# Nanobody substitutions against a Mucor sulfur carrier

The target is the sulfur carrier subunit of molybdopterin synthase from Mucor.

Target sequence: MVDYIKVLYFAGVKDVTCKESEDVEIPADNWTLSDLTTLLITKYGDKLKELLSMSMYAIDMDYVEKDKESTTILKPNAEVAIIPPVSGG

The site is mostly helical, with adjoining strand and loop residues, and mixes hydrophobic, polar and charged side chains. The binder is a 119-residue nanobody, numbered sequentially along its chain.

Starting sequence: EVQLVESGGGLVQPGGSLRLSCAASGRTISDYFIGWFRQAPGQEREFVALILPRGSVTDYSDSAKGRFTISRDNAKNTVYLQMNSLKPEDTGVYFCAAYSSRDPYKVYWGQGTQVTVSS

The predicted pose of the binder on its target:
């Protein structure tokens, strides 16, 4: 059985990923938001890296503080939204 | 600090194969996410493939699926990209990058290896 989470992309993040959402496979080990950050930066590169550094995660509508990302465990079927800052262009 | 050196690039005819290597030094890369990227002249660097630290999960760009395979040999501190059925559109400089979840915003890049697919 393979576990997944659903990542939701908004605003400038959606422009970089070219997707509104993505099902992301998670390993059987404990995976954190920092692991997800690492995967996304590996996949989407420096443009997403900059946006993520300024963005907040929300899991099932609850914001996660940036200093808690390394300790926040992702559970199967979680919905993880990436909330970027307003782009000034 | 991690240092990455890509190798295995070269000139190949359409339909041919190449195996790229990304050899790491300074630190073991067993706990790193490793990605392969490519860049054609005048284009942005584009994602090709990634592999998770344990190698249990891989992902590929649409253009790479079915033709390229990423793998790792943690004992040799090396990640490979096997490229089959090469096309002229695959031409570019191929880079590997290493990312750690302990500091996802710090990336280590190699210098790149040239792949040219031409008759």
């Amino acid at each position: 059985m393979v576990d997944y989470i659903k990542v939701l992309y908004f605003a400038g993040v959606k422009d970089v990923t070219c997707k509104e959402s993505e099902d992301v496979e998670i390993p059987a080990d404990n995976w954190t938001l920092s692991d997800l950050t690492t995967l996304l930066i590996t996949k989407y590169g420096d443009k997403l890296k900059e946006l993520l550094s300024m963005s907040m995660y929300a899991i099932d509508m609850d914001y996660v503080e940036k200093d808690k990302e390394s300790t926040t465990i992702l559970k199967p079927n979680a919905e993880v939204a990436i909330i970027p800052p307003v782009s000034g262009g | 600090e991690v240092q990455l050196v890509e190798s295995g690039g070269g000139l190949v005819q359409p339909g041919g194969s190449l195996r790229l290597s990304c050899a790491a030094s300074g630190r073991t890369i067993s706990d790193y996410f490793i990605g392969w990227f490519r860049q054609a002249p005048g284009q942005e660097r584009e994602f090709v493939a990634l592999i998770l630290p344990r190698g249990s999960v891989t992902d590929y760009s649409d253009s790479a699926k079915g033709r390229f395979t990423i793998s790792r040999d943690n004992a040799k501190n090396t990640v490979y990209l096997q490229m089959n059925s090469l096309k002229p559109e695959d031409t570019g400089v191929y880079f590997c990058a290493a990312y750690s979840s302990r500091d996802p915003y710090k990336v280590y890049w190699g210098q790149g290896t040239q792949v040219t697919v031409s008759s």

All structures and binding outcomes here are computed, with no measured affinity behind them. Each variant is built on the reference, the best design so far, and only a predicted gain is carried forward.

## Variant 1

The substitutions are phenylalanine 33 to tyrosine in CDR1 and valine 57 to threonine in CDR2. Phe33 rests against the target's Trp31, Asp35, Thr38 and Leu39, and Val57 against its Glu25.

Against the reference, the pair likely loses on binding. No reliable pose emerges. Both substitutions put a hydroxyl on a nonpolar side chain, which may be costly to bury, but their effects cannot be separated.

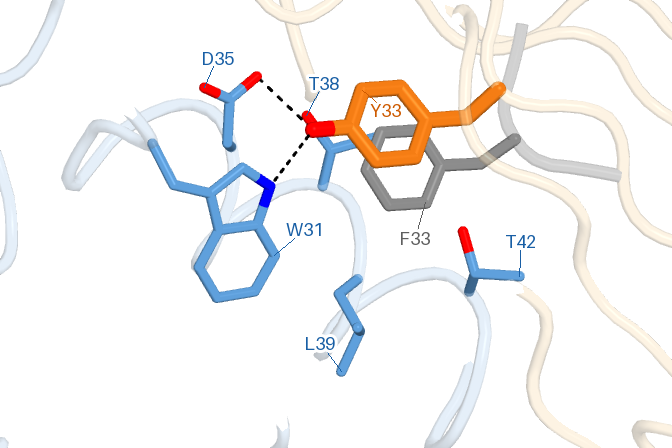
Phenylalanine 33 to tyrosine beside target Trp31, Thr38 and Leu39, with the old side chain gray, the new one orange and target residues blue. Throughout, dashed lines are the polar contacts of just the one model drawn; the discussion ignores those that don't recur across predictions.

## Variant 2

In CDR3, tyrosine 99 goes to proline and tyrosine 105 to glycine. Tyr99 covers the target's Thr38, Ile41 and Thr42; Tyr105 meets its Thr37, Ile41, Lys49, Leu52 and Ser53.

The computed binding call is a large loss, with no dependable pose. Removing both rings probably strips away packing surface, and the new residues may also reshape the loop.

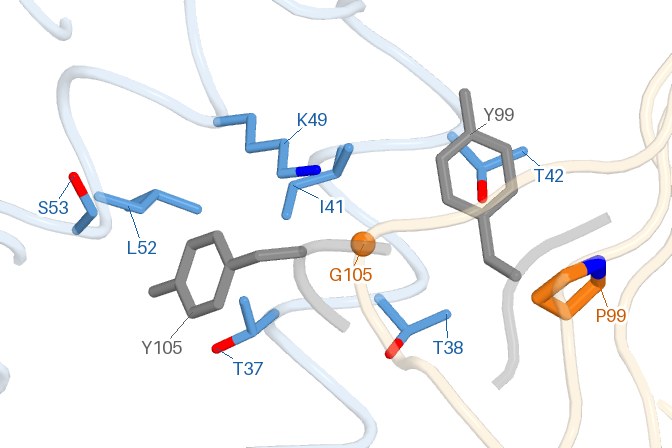
Tyrosine 99 to proline and tyrosine 105 to glycine near target Thr38, Ile41 and Leu52.

## Variant 3

This variant takes tyrosine 99 to asparagine and serine 100 to threonine. Tyr99 lies across the target's Thr38, Ile41 and Thr42, while Ser100 only grazes Thr38.

The predicted interaction benefits greatly, and this becomes the reference. Asn99 keeps the Thr38 contact and hydrogen-bonds to Thr42, which the binder's Phe33 now also reaches. Thr100 stays marginal. A compact polar side chain may suit these target threonines better than a ring, though neither substitution is isolated.

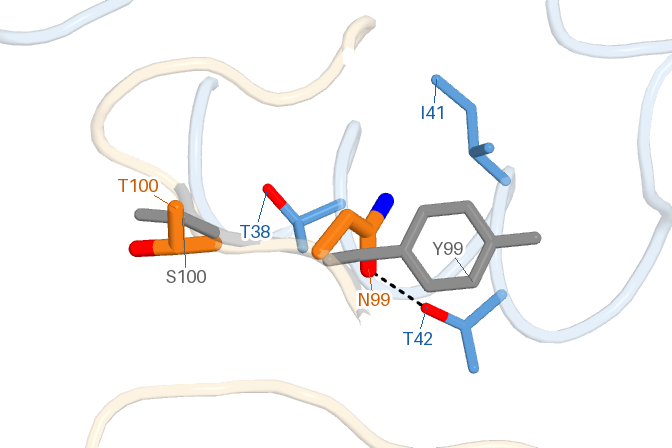
Tyrosine 99 to asparagine and serine 100 to threonine beside target Thr38, Ile41 and Thr42.

## Variant 4

Next come asparagine 99 to tyrosine and threonine 100 to isoleucine. Asn99 contacts the target's Thr38 and hydrogen-bonds to Thr42; Thr100 brushes Thr38.

This variant is predicted to bind much more weakly than the reference. Tyr99 regains target Ile41 but gives up the hydrogen bond, and the binder's Phe33 loses Thr42. Ile100 remains peripheral, so crowding at position 99 is the likelier, though unproven, cause.

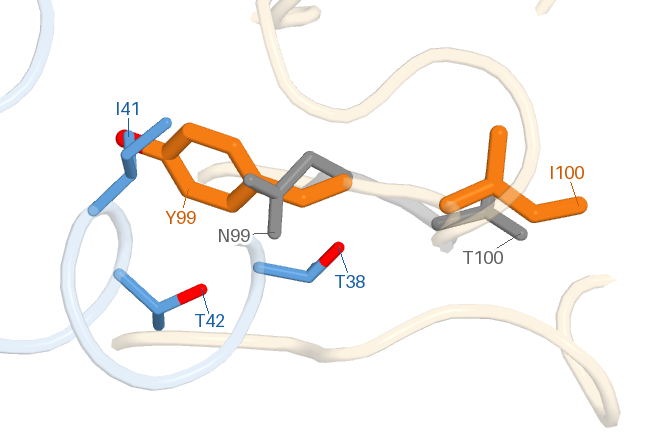
Asparagine 99 to tyrosine and threonine 100 to isoleucine beside target Thr38, Ile41 and Thr42.

## Variant 5

The substitution is aspartate 59 to proline in CDR2. Asp59 forms a salt bridge with the target's Lys43 and sits near its like-charged Glu22.

The change weakens predicted affinity. Pro59 makes no lasting contact, and the binder's Leu50 and Phe33 lose Lys43 and Thr42, respectively. A salt bridge from binder Arg54 to target Asp29 does not compensate. Pairing with Lys43 seems worth the nearby repulsion, although proline may also strain the backbone.

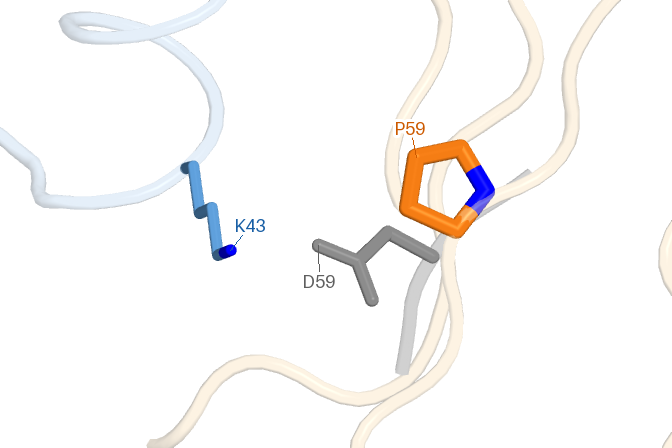
Aspartate 59 to proline beside target Lys43.

## Variant 6

Here the binder's CDR2 changes leucine 52 to proline. The leucine touches the target's Pro27 and Trp31.

By the model's reckoning, the variant binds about as well as the reference, which stays. Pro52 retains only Trp31, while binder Leu50 picks up target Leu39. Nonpolar contact with the tryptophan may be all this position needs.

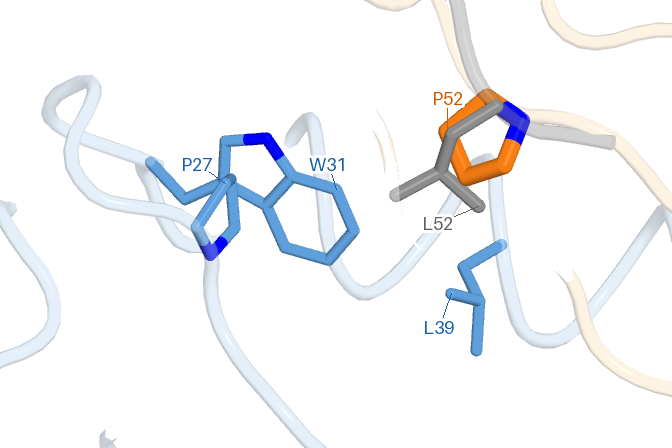
Leucine 52 to proline near target Pro27, Trp31 and Leu39.

## Variant 7

Also in CDR2, leucine 50 goes to isoleucine. Leu50 sits against the target's Thr42 and Lys43.

The variant likely ties with the reference on binding. Ile50 keeps Thr42 and trades Lys43 for Leu39, apparently an even exchange between similarly sized hydrophobic side chains.

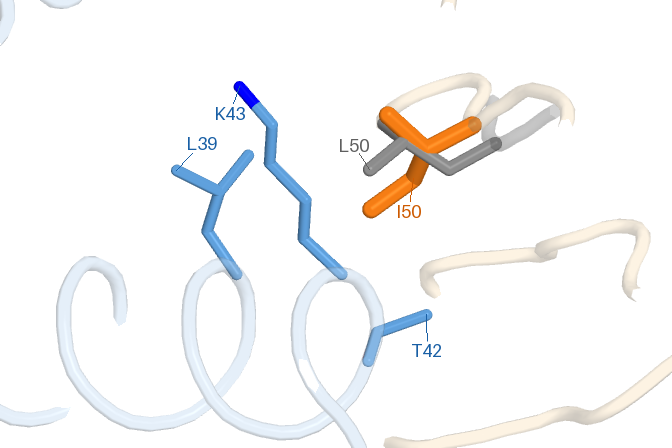
Leucine 50 to isoleucine beside target Leu39, Thr42 and Lys43.

## Variant 8

The substitutions are serine 56 to threonine in CDR2 and asparagine 99 to aspartate. Ser56 skims the target's Pro27; Asn99 touches its Thr38 and hydrogen-bonds to Thr42.

The computed call is essentially no change. Thr56 has no stable contact, and Asp99 keeps Thr38 without the hydrogen bond. That bond therefore looks dispensable, and compact size may matter more at position 99.

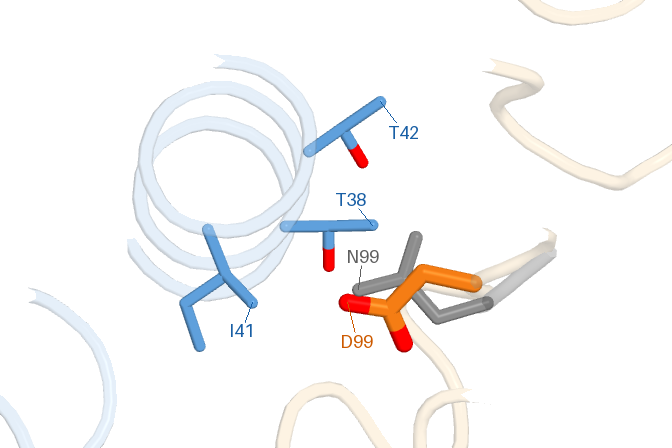
Asparagine 99 to aspartate near target Thr38, Ile41 and Thr42.

## Variant 9

In CDR3, serine 101 goes to tyrosine. Ser101 touches and hydrogen-bonds to the target's Asp35, and its backbone bonds to Thr38.

The modelled interaction suffers. Tyr101 preserves the packing and backbone bond but loses the hydrogen bond to Asp35. Serine's short reach probably places a hydroxyl at the carboxylate, whereas tyrosine's overshoots.

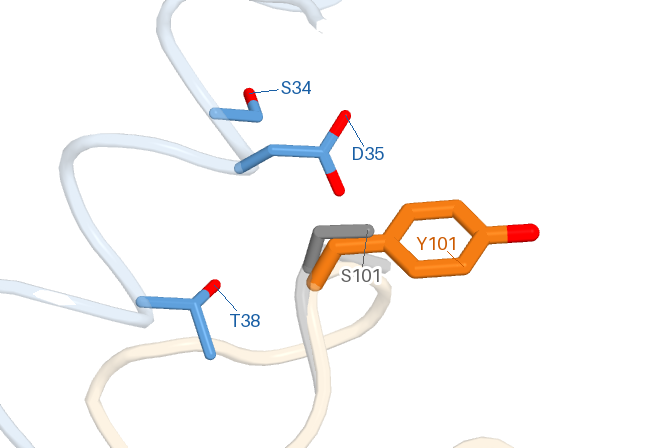
Serine 101 to tyrosine beside target Ser34, Asp35 and Thr38.

## Variant 10

This variant takes tyrosine 105 to asparagine. The ring lies among the target's Thr37, Ile41, Lys49, Leu52 and Ser53, and the tyrosine hydrogen-bonds to that leucine's backbone.

It is predicted to be a weaker binder than the reference. Asn105 only brushes Lys49, and the binder's Pro104 slips off Thr37. Asparagine seems too short and polar to fill this partly hydrophobic patch.

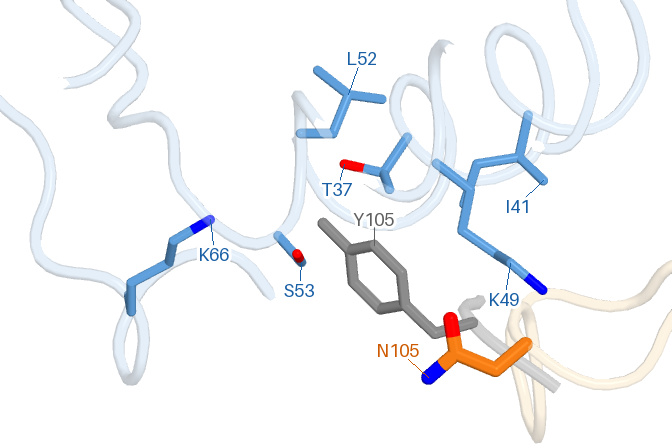
Tyrosine 105 to asparagine near target Thr37, Ile41, Lys49 and Leu52.

## Variant 11

The substitutions are valine 57 to tyrosine and, in CDR3, proline 104 to tyrosine. Val57 meets the target's Glu25, and Pro104 its Thr37 and Thr38.

Together they sharply weaken predicted affinity. Tyr57 still touches Glu25, while Tyr104 adds Ser34, Ile41 and a hydrogen bond to Glu69. However, binder Asn99 loses its bond to Thr42, and Tyr105 loses packing against target Thr37 and Leu52. The new contacts may come at the expense of better ones.

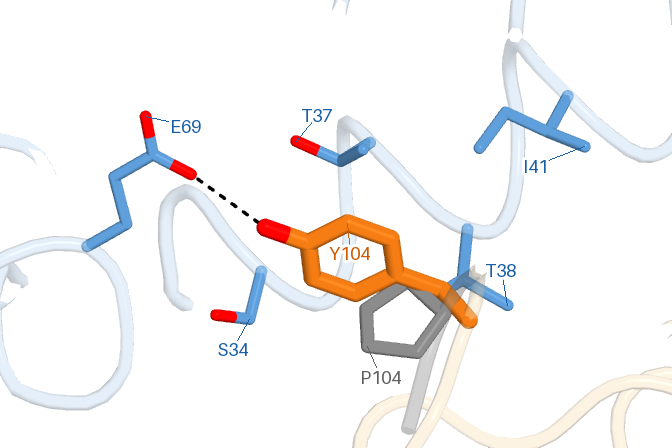
Proline 104 to tyrosine near target Ser34, Thr37, Ile41 and Glu69.

## Variant 12

Now proline 104 to tyrosine is made alone, replacing the residue that rests on the target's Thr37 and Thr38.

The model rates this a weaker binder than the reference. Tyr104 reaches target Ile41, while Tyr105 loses packing against target Thr37, Ile41 and Leu52. The rings appear to compete for one surface. The larger loss in variant 11 suggests that Tyr57 carries its own cost.

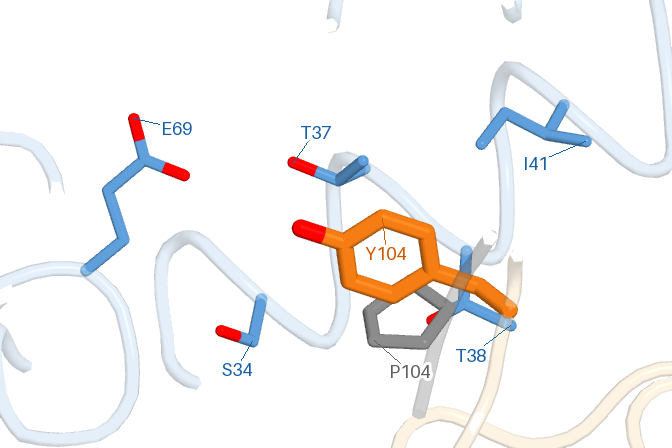
Proline 104 to tyrosine beside target Thr37, Thr38 and Ile41.

## Variant 13

Next are phenylalanine 33 to asparagine and aspartate 59 to tryptophan. Phe33 contacts the target's Trp31, Asp35, Thr38, Leu39 and Thr42; Asp59 pairs with its Lys43.

Against the reference, this likely loses heavily on binding. The model finds no convincing placement. Losing aromatic packing, losing the salt bridge or adding tryptophan's bulk could each contribute.

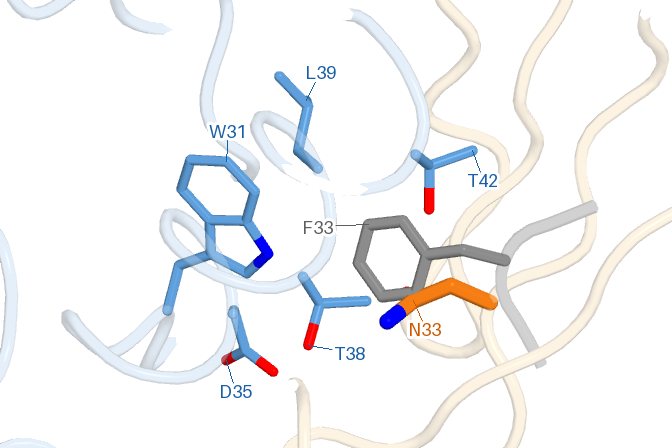
Phenylalanine 33 to asparagine near target Trp31, Thr38, Leu39 and Thr42.

## Variant 14

In CDR3, valine 107 goes to glycine. Val107 makes only glancing contact with the target's Ile41 and Lys49.

The computed call is a gain, and Gly107 joins the reference. It has no persistent target contact, and the binder's Asn99 and Pro104 both lose packing on Thr38. The contacts do not explain the gain; extra backbone freedom might help the loop settle.

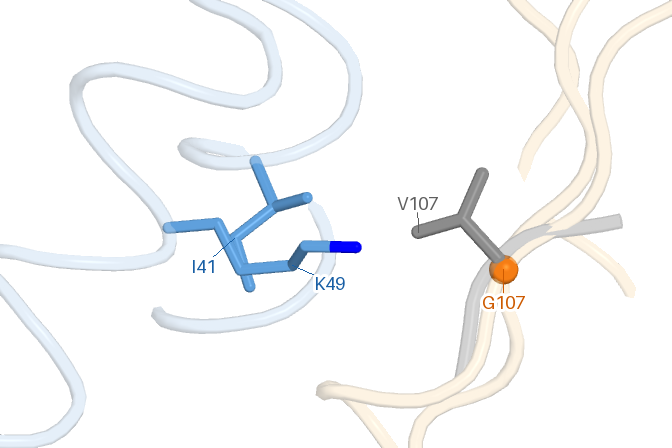
Valine 107 to glycine near target Ile41 and Lys49.

## Variant 15

The binder's substitutions are leucine 52 to isoleucine and valine 57 to lysine. The leucine touches the target's Pro27 and Trp31, and the valine its Glu25.

The predicted interaction benefits, and both enter the reference. Ile52 keeps only Trp31, and Lys57 lies against Glu25. A positive charge may suit this acidic edge, but no salt bridge appears and neither substitution is tested alone.

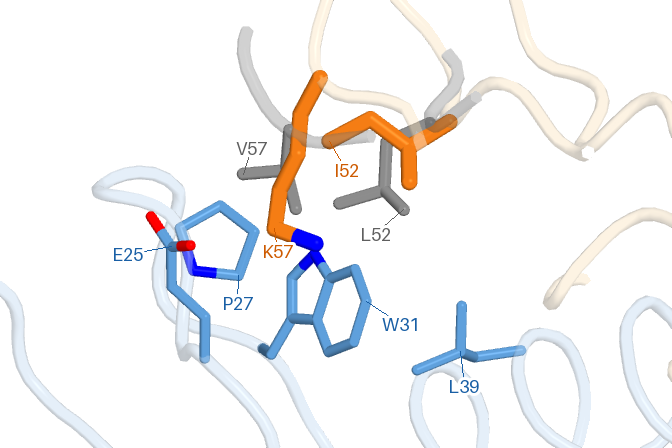
Leucine 52 to isoleucine and valine 57 to lysine near target Glu25, Pro27 and Trp31.

## Variant 16

In CDR2, leucine 50 goes to glutamate and arginine 54 to lysine. Leu50 contacts the target's Leu39, Thr42 and Lys43, while Arg54 lightly touches its Asp29.

The variant is expected to bind far more weakly than the reference, and its pose is uncertain. Burying a carboxylate against Leu39 seems a likelier cause than the conservative change at 54, though the two are not separated.

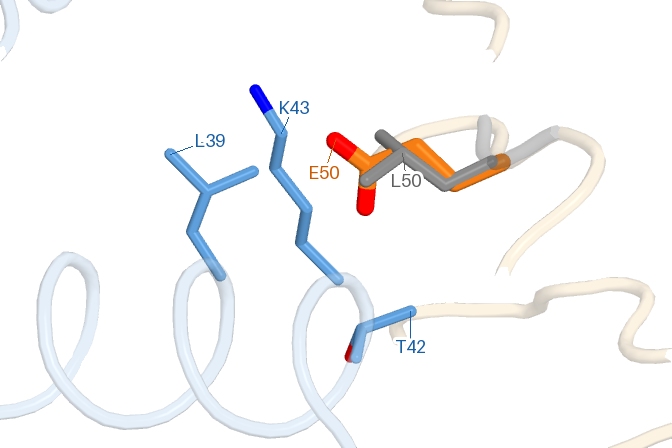
Leucine 50 to glutamate, laid onto the earlier design's pose, near target Leu39, Thr42 and Lys43.

## The resulting design

Variant 15 is the best overall, carrying Ile52, Lys57, Asn99, Thr100 and Gly107. It has a confidently modelled interface and is predicted to bind far better than the start.

Final sequence: EVQLVESGGGLVQPGGSLRLSCAASGRTISDYFIGWFRQAPGQEREFVALIIPRGSKTDYSDSAKGRFTISRDNAKNTVYLQMNSLKPEDTGVYFCAANTSRDPYKGYWGQGTQVTVSS

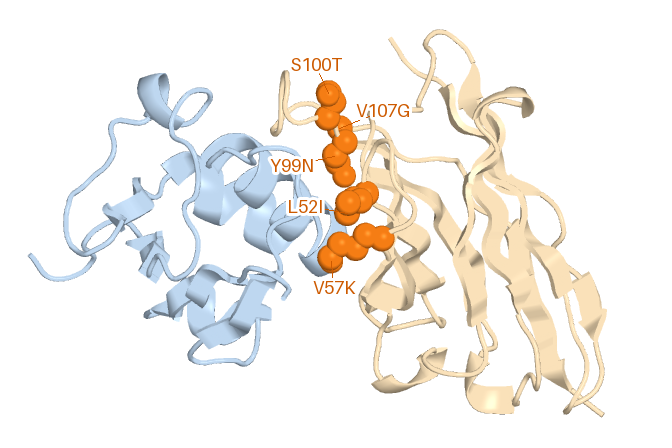
The final complex, with the target pale blue, the binder pale orange and side chains that differ from the start as orange spheres.

## What the target wants

The predictions favor nonpolar cover over the target's Trp31, Leu39 and Thr42: phenylalanine at binder position 33, leucine or isoleucine at 50, and a modest hydrophobic residue at 52. They also favor tyrosine at 105 against target Ile41 and Leu52, with proline beside it at 104.

On the polar side, they favor serine at 101 for target Asp35, aspartate at 59 for target Lys43, and a compact residue such as asparagine at 99. Glycine suits 107, and lysine may suit 57. The binder's framework adds contacts that no variant tests, including Glu44 with target Lys47 and Trp109 with target Asp46.

The predictions argue against tyrosine at 101 or 104, shrinking 105, and proline at 59. On evidence from paired substitutions only, they also disfavor tyrosine at 57 or 99, polar groups at 33 and a negative charge at 50.